# Interface substitutions in a minibinder against a Bacillaceae DUF1934 protein

The starting design is an 84-residue minibinder, modelled with its strands and connecting loops resting against a mostly β-stranded surface of its target, a DUF1934 domain-containing protein from Bacillaceae.

Target sequence: MRKHVEGEKIPINISFRSEIHHEGEKEVISFQTEGHYYIKGNQMFIVFTEEQPSVGTVNVIYKLSDQEAWVSRAGAIKMRQTYRLGEQTAGIYENELGTFQLTIETNKMTLMKDDINKRGSFQMEYELTVHGQSAGTYFITLHYEEVSSI

Starting design: MRVLARARYSDGSVLTVYKDPPFRNAILVILYDRDGNMTLPYVGVKQEVTEETVRRYIRRAEEVARERGLKSGRRLELRPELLD

Here is the predicted structure of the unmutated complex.
């Protein structure tokens, strides 16, 4: 039985899904990637990369607790956003065209860890406004499984 | 490429249709007036990024801009990065 070690990086496979509802239309984006997680205090950190066709690699960090998530994306674009269950939060997004004000209302957030089966999930539902313009309702699911040794 | 199209107008304003990677499906239709002031008349969520989708988003943004009094020119040029 392996002892839990604070800060130990554990390799994982990640399945990500984002479902977006906007103006009566639905879009779904999904991808699979590799990364790692570690635990520090009461927070779980999930670290991975995203490949985006016109941008390349984006480095992503999710910092998760029971009712709060902090997400950082770094690359050709920069974004940092806090999500708090039952709250409206403000953020910014910067790209080559300018800086855009974000407003997020987080309606659902669930983190489930299954240490026995070496997997888990993070889910949230939020409404996004970009620079005063509604950008839809987002349903995020991130599933992870620890990479088998050997 | 993140810029999908640009449209220029007789009043010197420019609409830029921009795919927003951080939100993966967001399409920003950004209006710059002749003085460089930026507004965001439309945000789309792509169902499929096609020439028709881009043209639809431009039309929607033009309608919103007119309603708000932000643009008063006719379209002079549409330069599609995706529409070729």

The binder loop spanning positions 21 to 25 sets F23 among target M79, Y93, L102, L128 and V130, while binder R24 forms a salt bridge with target E50. Binder L28, I30, M38 and L40 cover a patch made of target L97, F100, V130 and H131. Further along, binder V43 and Q47 make backbone hydrogen bonds to target H22 and E27.

All structures and binding effects described here, however plausible, are computed predictions and have not been measured. Each trial alters the best binder so far, called the parent sequence, and is compared with it.

## The hydrophobic patches and their neighbouring loops

Trial 1 introduces M to F at position 38 and Q to V at position 47, and the predicted verdict for binding is severe impairment. In the parent sequence, M38 lies against target F100 and H131, and Q47 bonds to target E27. The variant cannot be placed reliably, so its contacts are unknown and neither substitution can be singled out. Both are dropped.

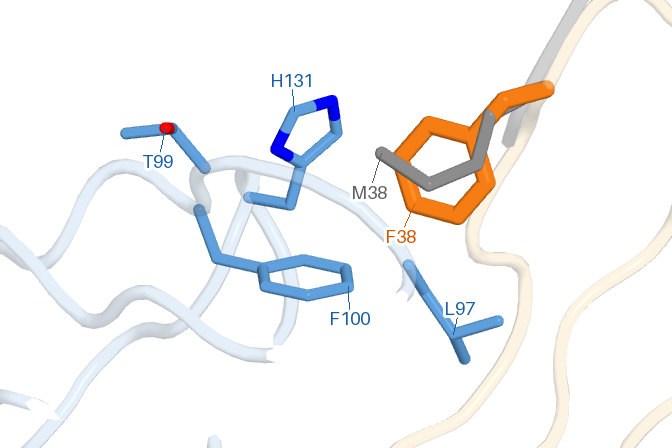
M to F at binder position 38 near target L97, F100 and H131, with the old side chain gray, the new one orange and target residues blue. In every panel, a dashed line is a polar contact in that particular model; the description keeps to bonds found in a majority of the models.

Trial 2 combines P to S at position 22, R to M at position 24 and L to I at position 28; modelled binding holds about steady. Binder S22 trades the backbone hydrogen bond with target R73 for a hydrogen bond to target Y93. Binder M24 gives up the salt bridge and rests on target F16 and I29, while binder I28 only grazes target F100. New contacts, including binder P41 against target H131, may offset the losses. The parent sequence is retained.

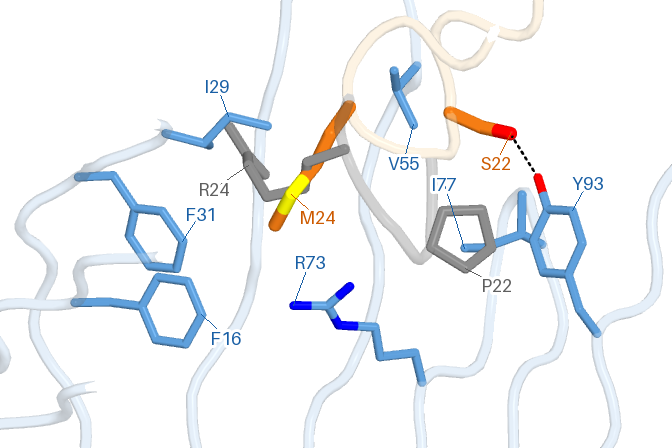
R to M at binder position 24 and P to S at position 22, with target F16, I29, V55, R73, I77 and Y93.

After L to Y at position 40 and Q to L at position 47, in trial 3, computed binding moves sharply downward. Binder L40 originally sits on target V130 and H131, and no dependable arrangement emerges for the variant. Tyrosine may be too bulky there, although the loss of binder Q47 could also be responsible. Neither substitution is kept.

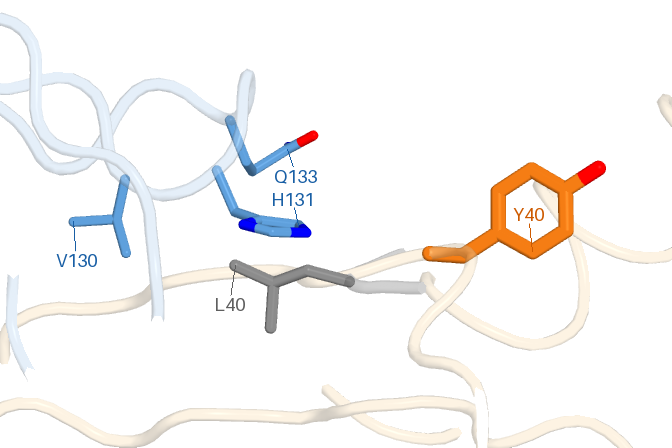
L to Y at binder position 40, with the variant laid onto the earlier design's pose beside target V130, H131 and Q133.

In trial 4, L to I at position 40 with V to L at position 45 is predicted to be detrimental to binding. Binder I40 keeps target H131 but exchanges V130 for F100. Binder L45 stays on target I20 and H22 and loses E27. Both substitutions preserve hydrophobic character, which suggests that shape matters at one or both sites. The pair is discarded.

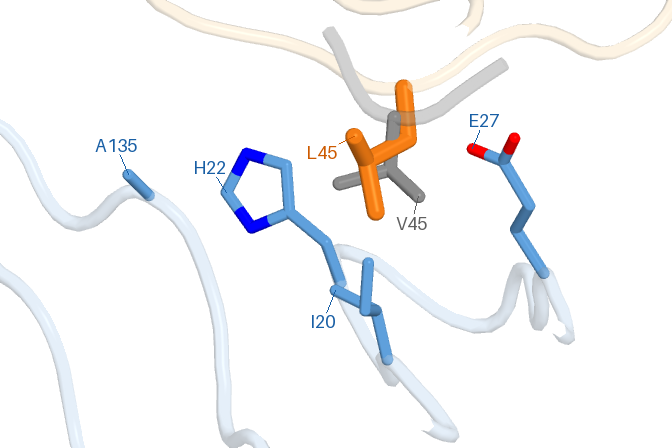
V to L at binder position 45, with target I20, H22, E27 and A135.

When trial 5 introduces F to Y at position 23, I to T at position 30 and G to A at position 44, binding is expected to weaken. Of the target cluster that surrounded the phenylalanine, binder Y23 retains only M79, perhaps because its hydroxyl is awkward to bury. Binder T30 merely brushes target L97, binder A44 remains marginal to target H22, and the salt bridge to target E50 disappears. The causes cannot be separated, and the parent sequence stands.

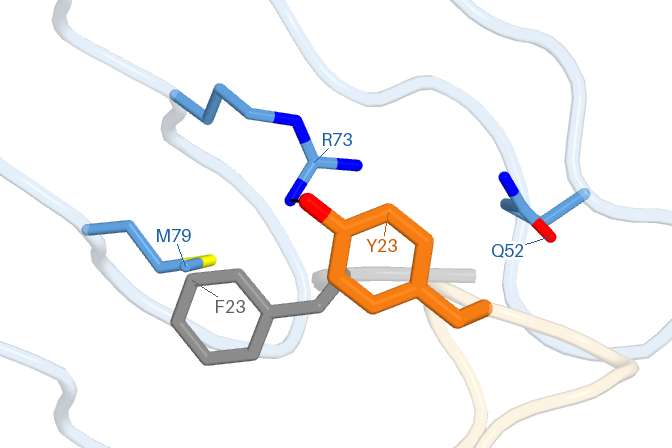
F to Y at binder position 23, with the old binder laid onto the new pose beside target Q52, R73 and M79.

The substitution set of trial 6, N to S at position 25 and Q to K at position 47, underperforms the parent sequence in the prediction. The original residues contact target I29 and E27, respectively. Lysine might seem suited to the nearby target glutamates, but the variant's placement is too uncertain to show any pairing, and it is set aside. Every replacement of binder Q47 so far accompanies a decline, though never as a lone substitution.

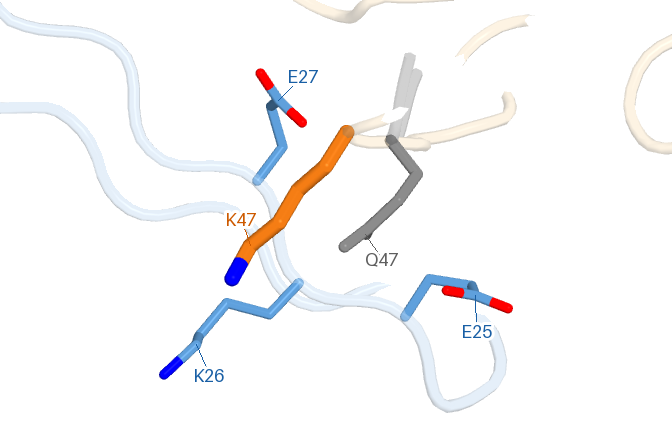
Q to K at binder position 47, with target E25, K26 and E27.

With L to G at position 28 and L to K at position 40, the computed verdict in trial 7 is a large impairment of binding. No trustworthy complex is obtained. Glycine removes the side chain that lay on target F100 and may destabilize the binder strand, while lysine brings a charge to a position that faced target V130. Both are rejected.

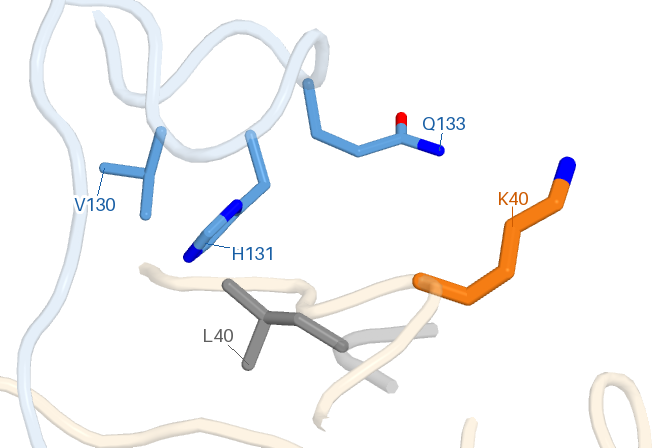
L to K at binder position 40, with target V130, H131 and Q133.

## The binder's contact loops and fifth strand

For trial 8, P to E at position 21, the predicted binding verdict is improvement. Proline rested against target Q52 and V55, whereas glutamate hydrogen-bonds to target S54. A polar partner for this serine plausibly explains the gain, which comes even though binder Y32 loses its bond to the target L97 backbone and binder M38 leaves target H131. This variant becomes the parent sequence.

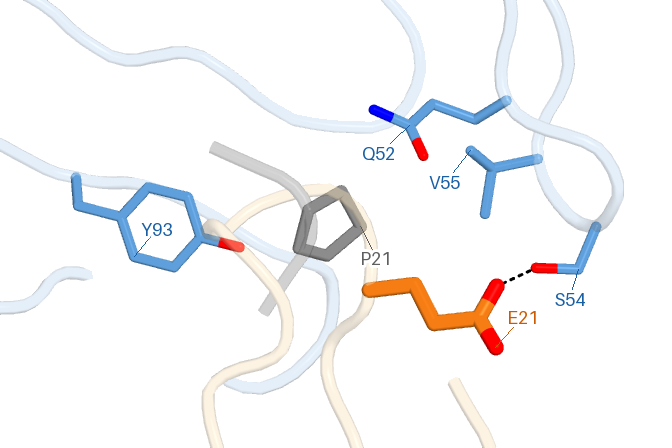
P to E at binder position 21, with target Q52, S54, V55 and Y93.

After L to V at position 40 and K to R at position 71, in trial 9, modelled binding moves upward. Binder L40 by now touches target F100, V130 and H131; valine keeps F100 and H131. Binder position 71 has no stable target contact before or after. Elsewhere, binder M38 regains target H131 and binder R68 bonds to target Q133, although some packing on target M79 and H22 is lost. The smaller valine may let its neighbours settle, but it is not tested alone, and isoleucine reached the same partners in trial 4. Both substitutions are carried forward.

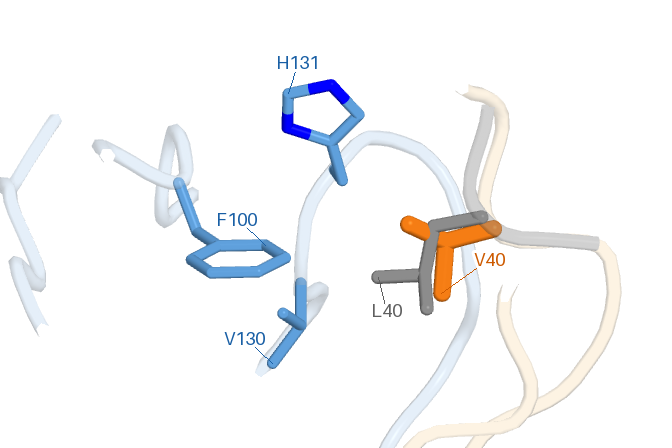
L to V at binder position 40, with target F100, V130 and H131.

G to P at position 44, in trial 10, is predicted to be strongly detrimental to binding. Glycine only skims target H22, and proline makes no lasting contact. Nearby, binder V43 loses target Q133, and binder K46 loses a salt bridge with target E27. Proline lacks a backbone NH and restricts backbone angles, so it probably distorts this strand. Glycine stays.

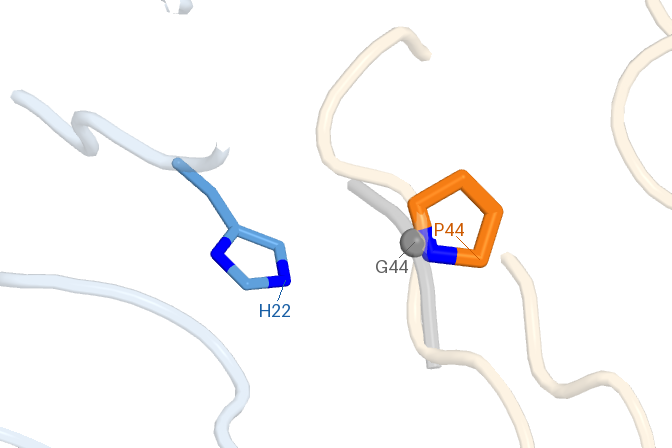
G to P at binder position 44, with target H22.

When trial 11 introduces M to F at position 1, F to W at position 23 and V to I at position 43, binding is expected to weaken greatly. Binder F1 loses target N95 and a backbone hydrogen bond to target E96. Binder W23 exchanges target L128 for M79, and binder I43 exchanges target Q133 for V130 while keeping its backbone bond. The larger side chains may fit less well, but the contacts do not explain so large a decline. None is retained.

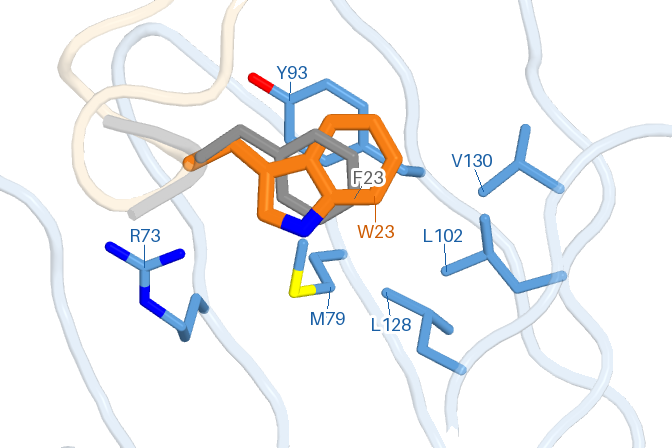
F to W at binder position 23, with target M79, Y93, L102, L128 and V130.

The set in trial 12, V to T at position 14, P to A at position 22 and N to P at position 25, outperforms the parent sequence in predicted binding. Binder position 14 makes no persistent target contact either way. Binder A22 loses target Q52 but keeps V55, I77 and the backbone bond to R73. Whereas binder N25 hardly reached target I29, P25 lies against target V130 and A135, possibly adding nonpolar packing while stiffening the loop. Binder K46 also gains a hydrogen bond to the target K26 backbone. Credit belongs to the whole set, which enters the parent sequence.

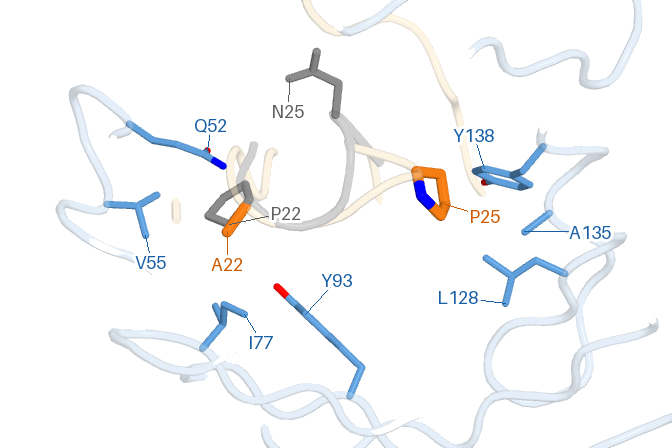
P to A at binder position 22 and N to P at position 25, with target Q52, V55, I77, A135 and Y138.

## The target's acidic residues

Trial 13 introduces K to Y at position 46, and the modelled verdict for binding is severe impairment. Lysine lies along target E25, bonds to the target K26 backbone and pairs with target E27. Tyrosine engages only target E25, which binder Y57 no longer contacts. Loss of the positive charge and competition between the tyrosines are both plausible causes. The substitution is dropped.

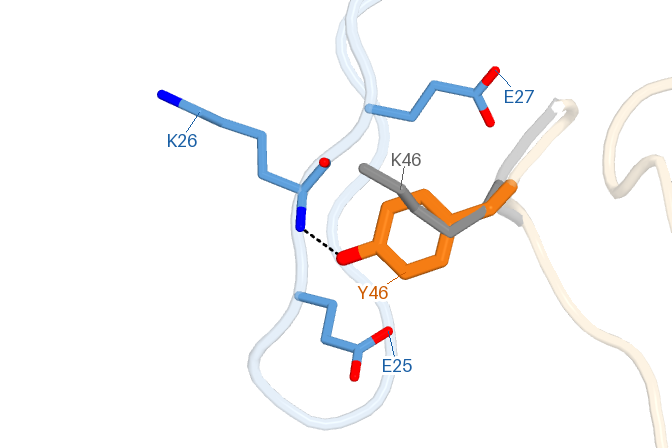
K to Y at binder position 46, with target E25, K26 and E27.

For K to R at position 46, in trial 14, predicted binding is essentially steady. Arginine preserves the packing on target E25 and the salt bridge with target E27, although the bond to target K26 and the backbone bond of binder Q47 are lost. The contrast with tyrosine suggests that positive charge matters here. The parent sequence keeps lysine.

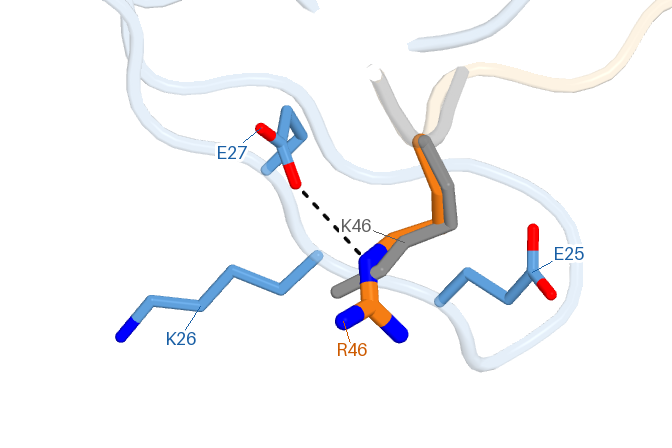
K to R at binder position 46, with target E25, K26 and E27.

After R to E at position 56, in trial 15, computed binding moves neither clearly up nor down. This helix position loses its salt bridge with target E25, and binder R60 loses its own with target E23. These pairs apparently contribute little, perhaps because water competes for them. The substitution is not adopted.

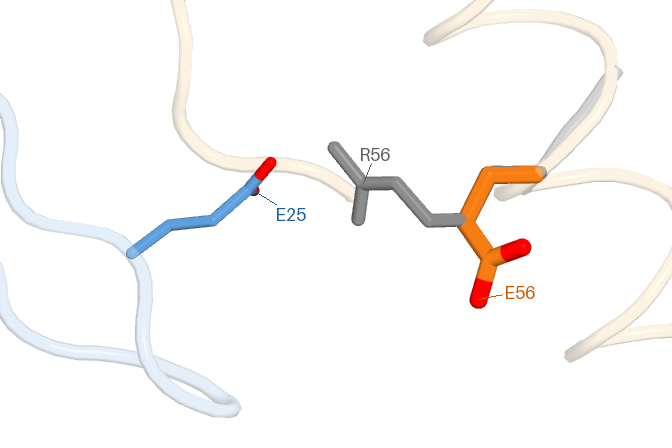
R to E at binder position 56, with target E25.

In trial 16, M to L at position 1, R to D at position 24 and P to Y at position 25 are together predicted to be detrimental to binding. Binder L1 keeps methionine's partners. Binder D24 touches target I29 and Y138 but loses the salt bridge to E50 and the backbone bond to Y138. Binder Y25 leaves target V130 and A135 for I29. Since trial 2 tolerated losing that salt bridge, the added negative charge or the removal of proline seems a likelier cause. The parent sequence is unchanged.

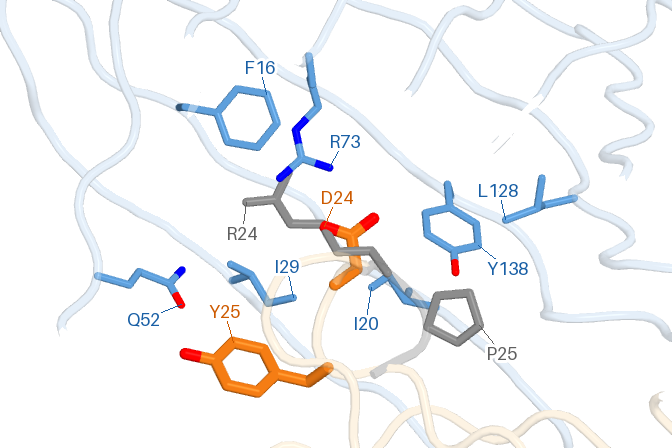
R to D at binder position 24 and P to Y at position 25, with target F16, I29, R73, L128 and Y138.

## The whole interface

The best design is that of trial 12, predicted to bind far better than the start. It carries T14, E21, A22, P25, V40 and R71.

Final design: MRVLARARYSDGSTLTVYKDEAFRPAILVILYDRDGNMTVPYVGVKQEVTEETVRRYIRRAEEVARERGLRSGRRLELRPELLD

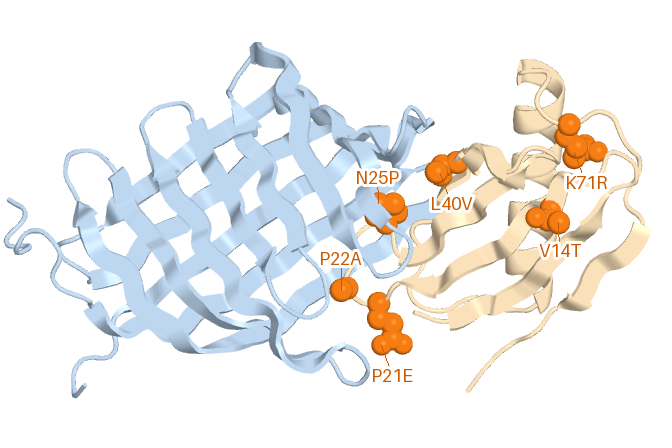
The final complex, with the target pale blue, the binder pale orange and side chains that differ from the start as orange spheres.

The predictions favor a binder loop with a hydrogen-bonding glutamate at position 21 for target S54, a small residue at 22, phenylalanine at 23 against target Y93 and V130, and proline at 25 against target V130 and A135. They favor nonpolar side chains at binder positions 28, 30, 38 and 40 around target F100, with compact valine at 40. Along target H22 to E27, the preferred binder keeps the backbone bond from V43, glycine at 44, a positive charge at 46 and probably glutamine at 47, while the salt bridge from position 56 appears dispensable.

The clearest substitutions to avoid are proline at binder position 44 and tyrosine at 46, each tested alone. Larger aromatics at 23, aromatic residues at 25 or 38, bulky or charged residues at 40 and aspartate at 24 also look unfavorable, though only on the evidence of combined substitutions.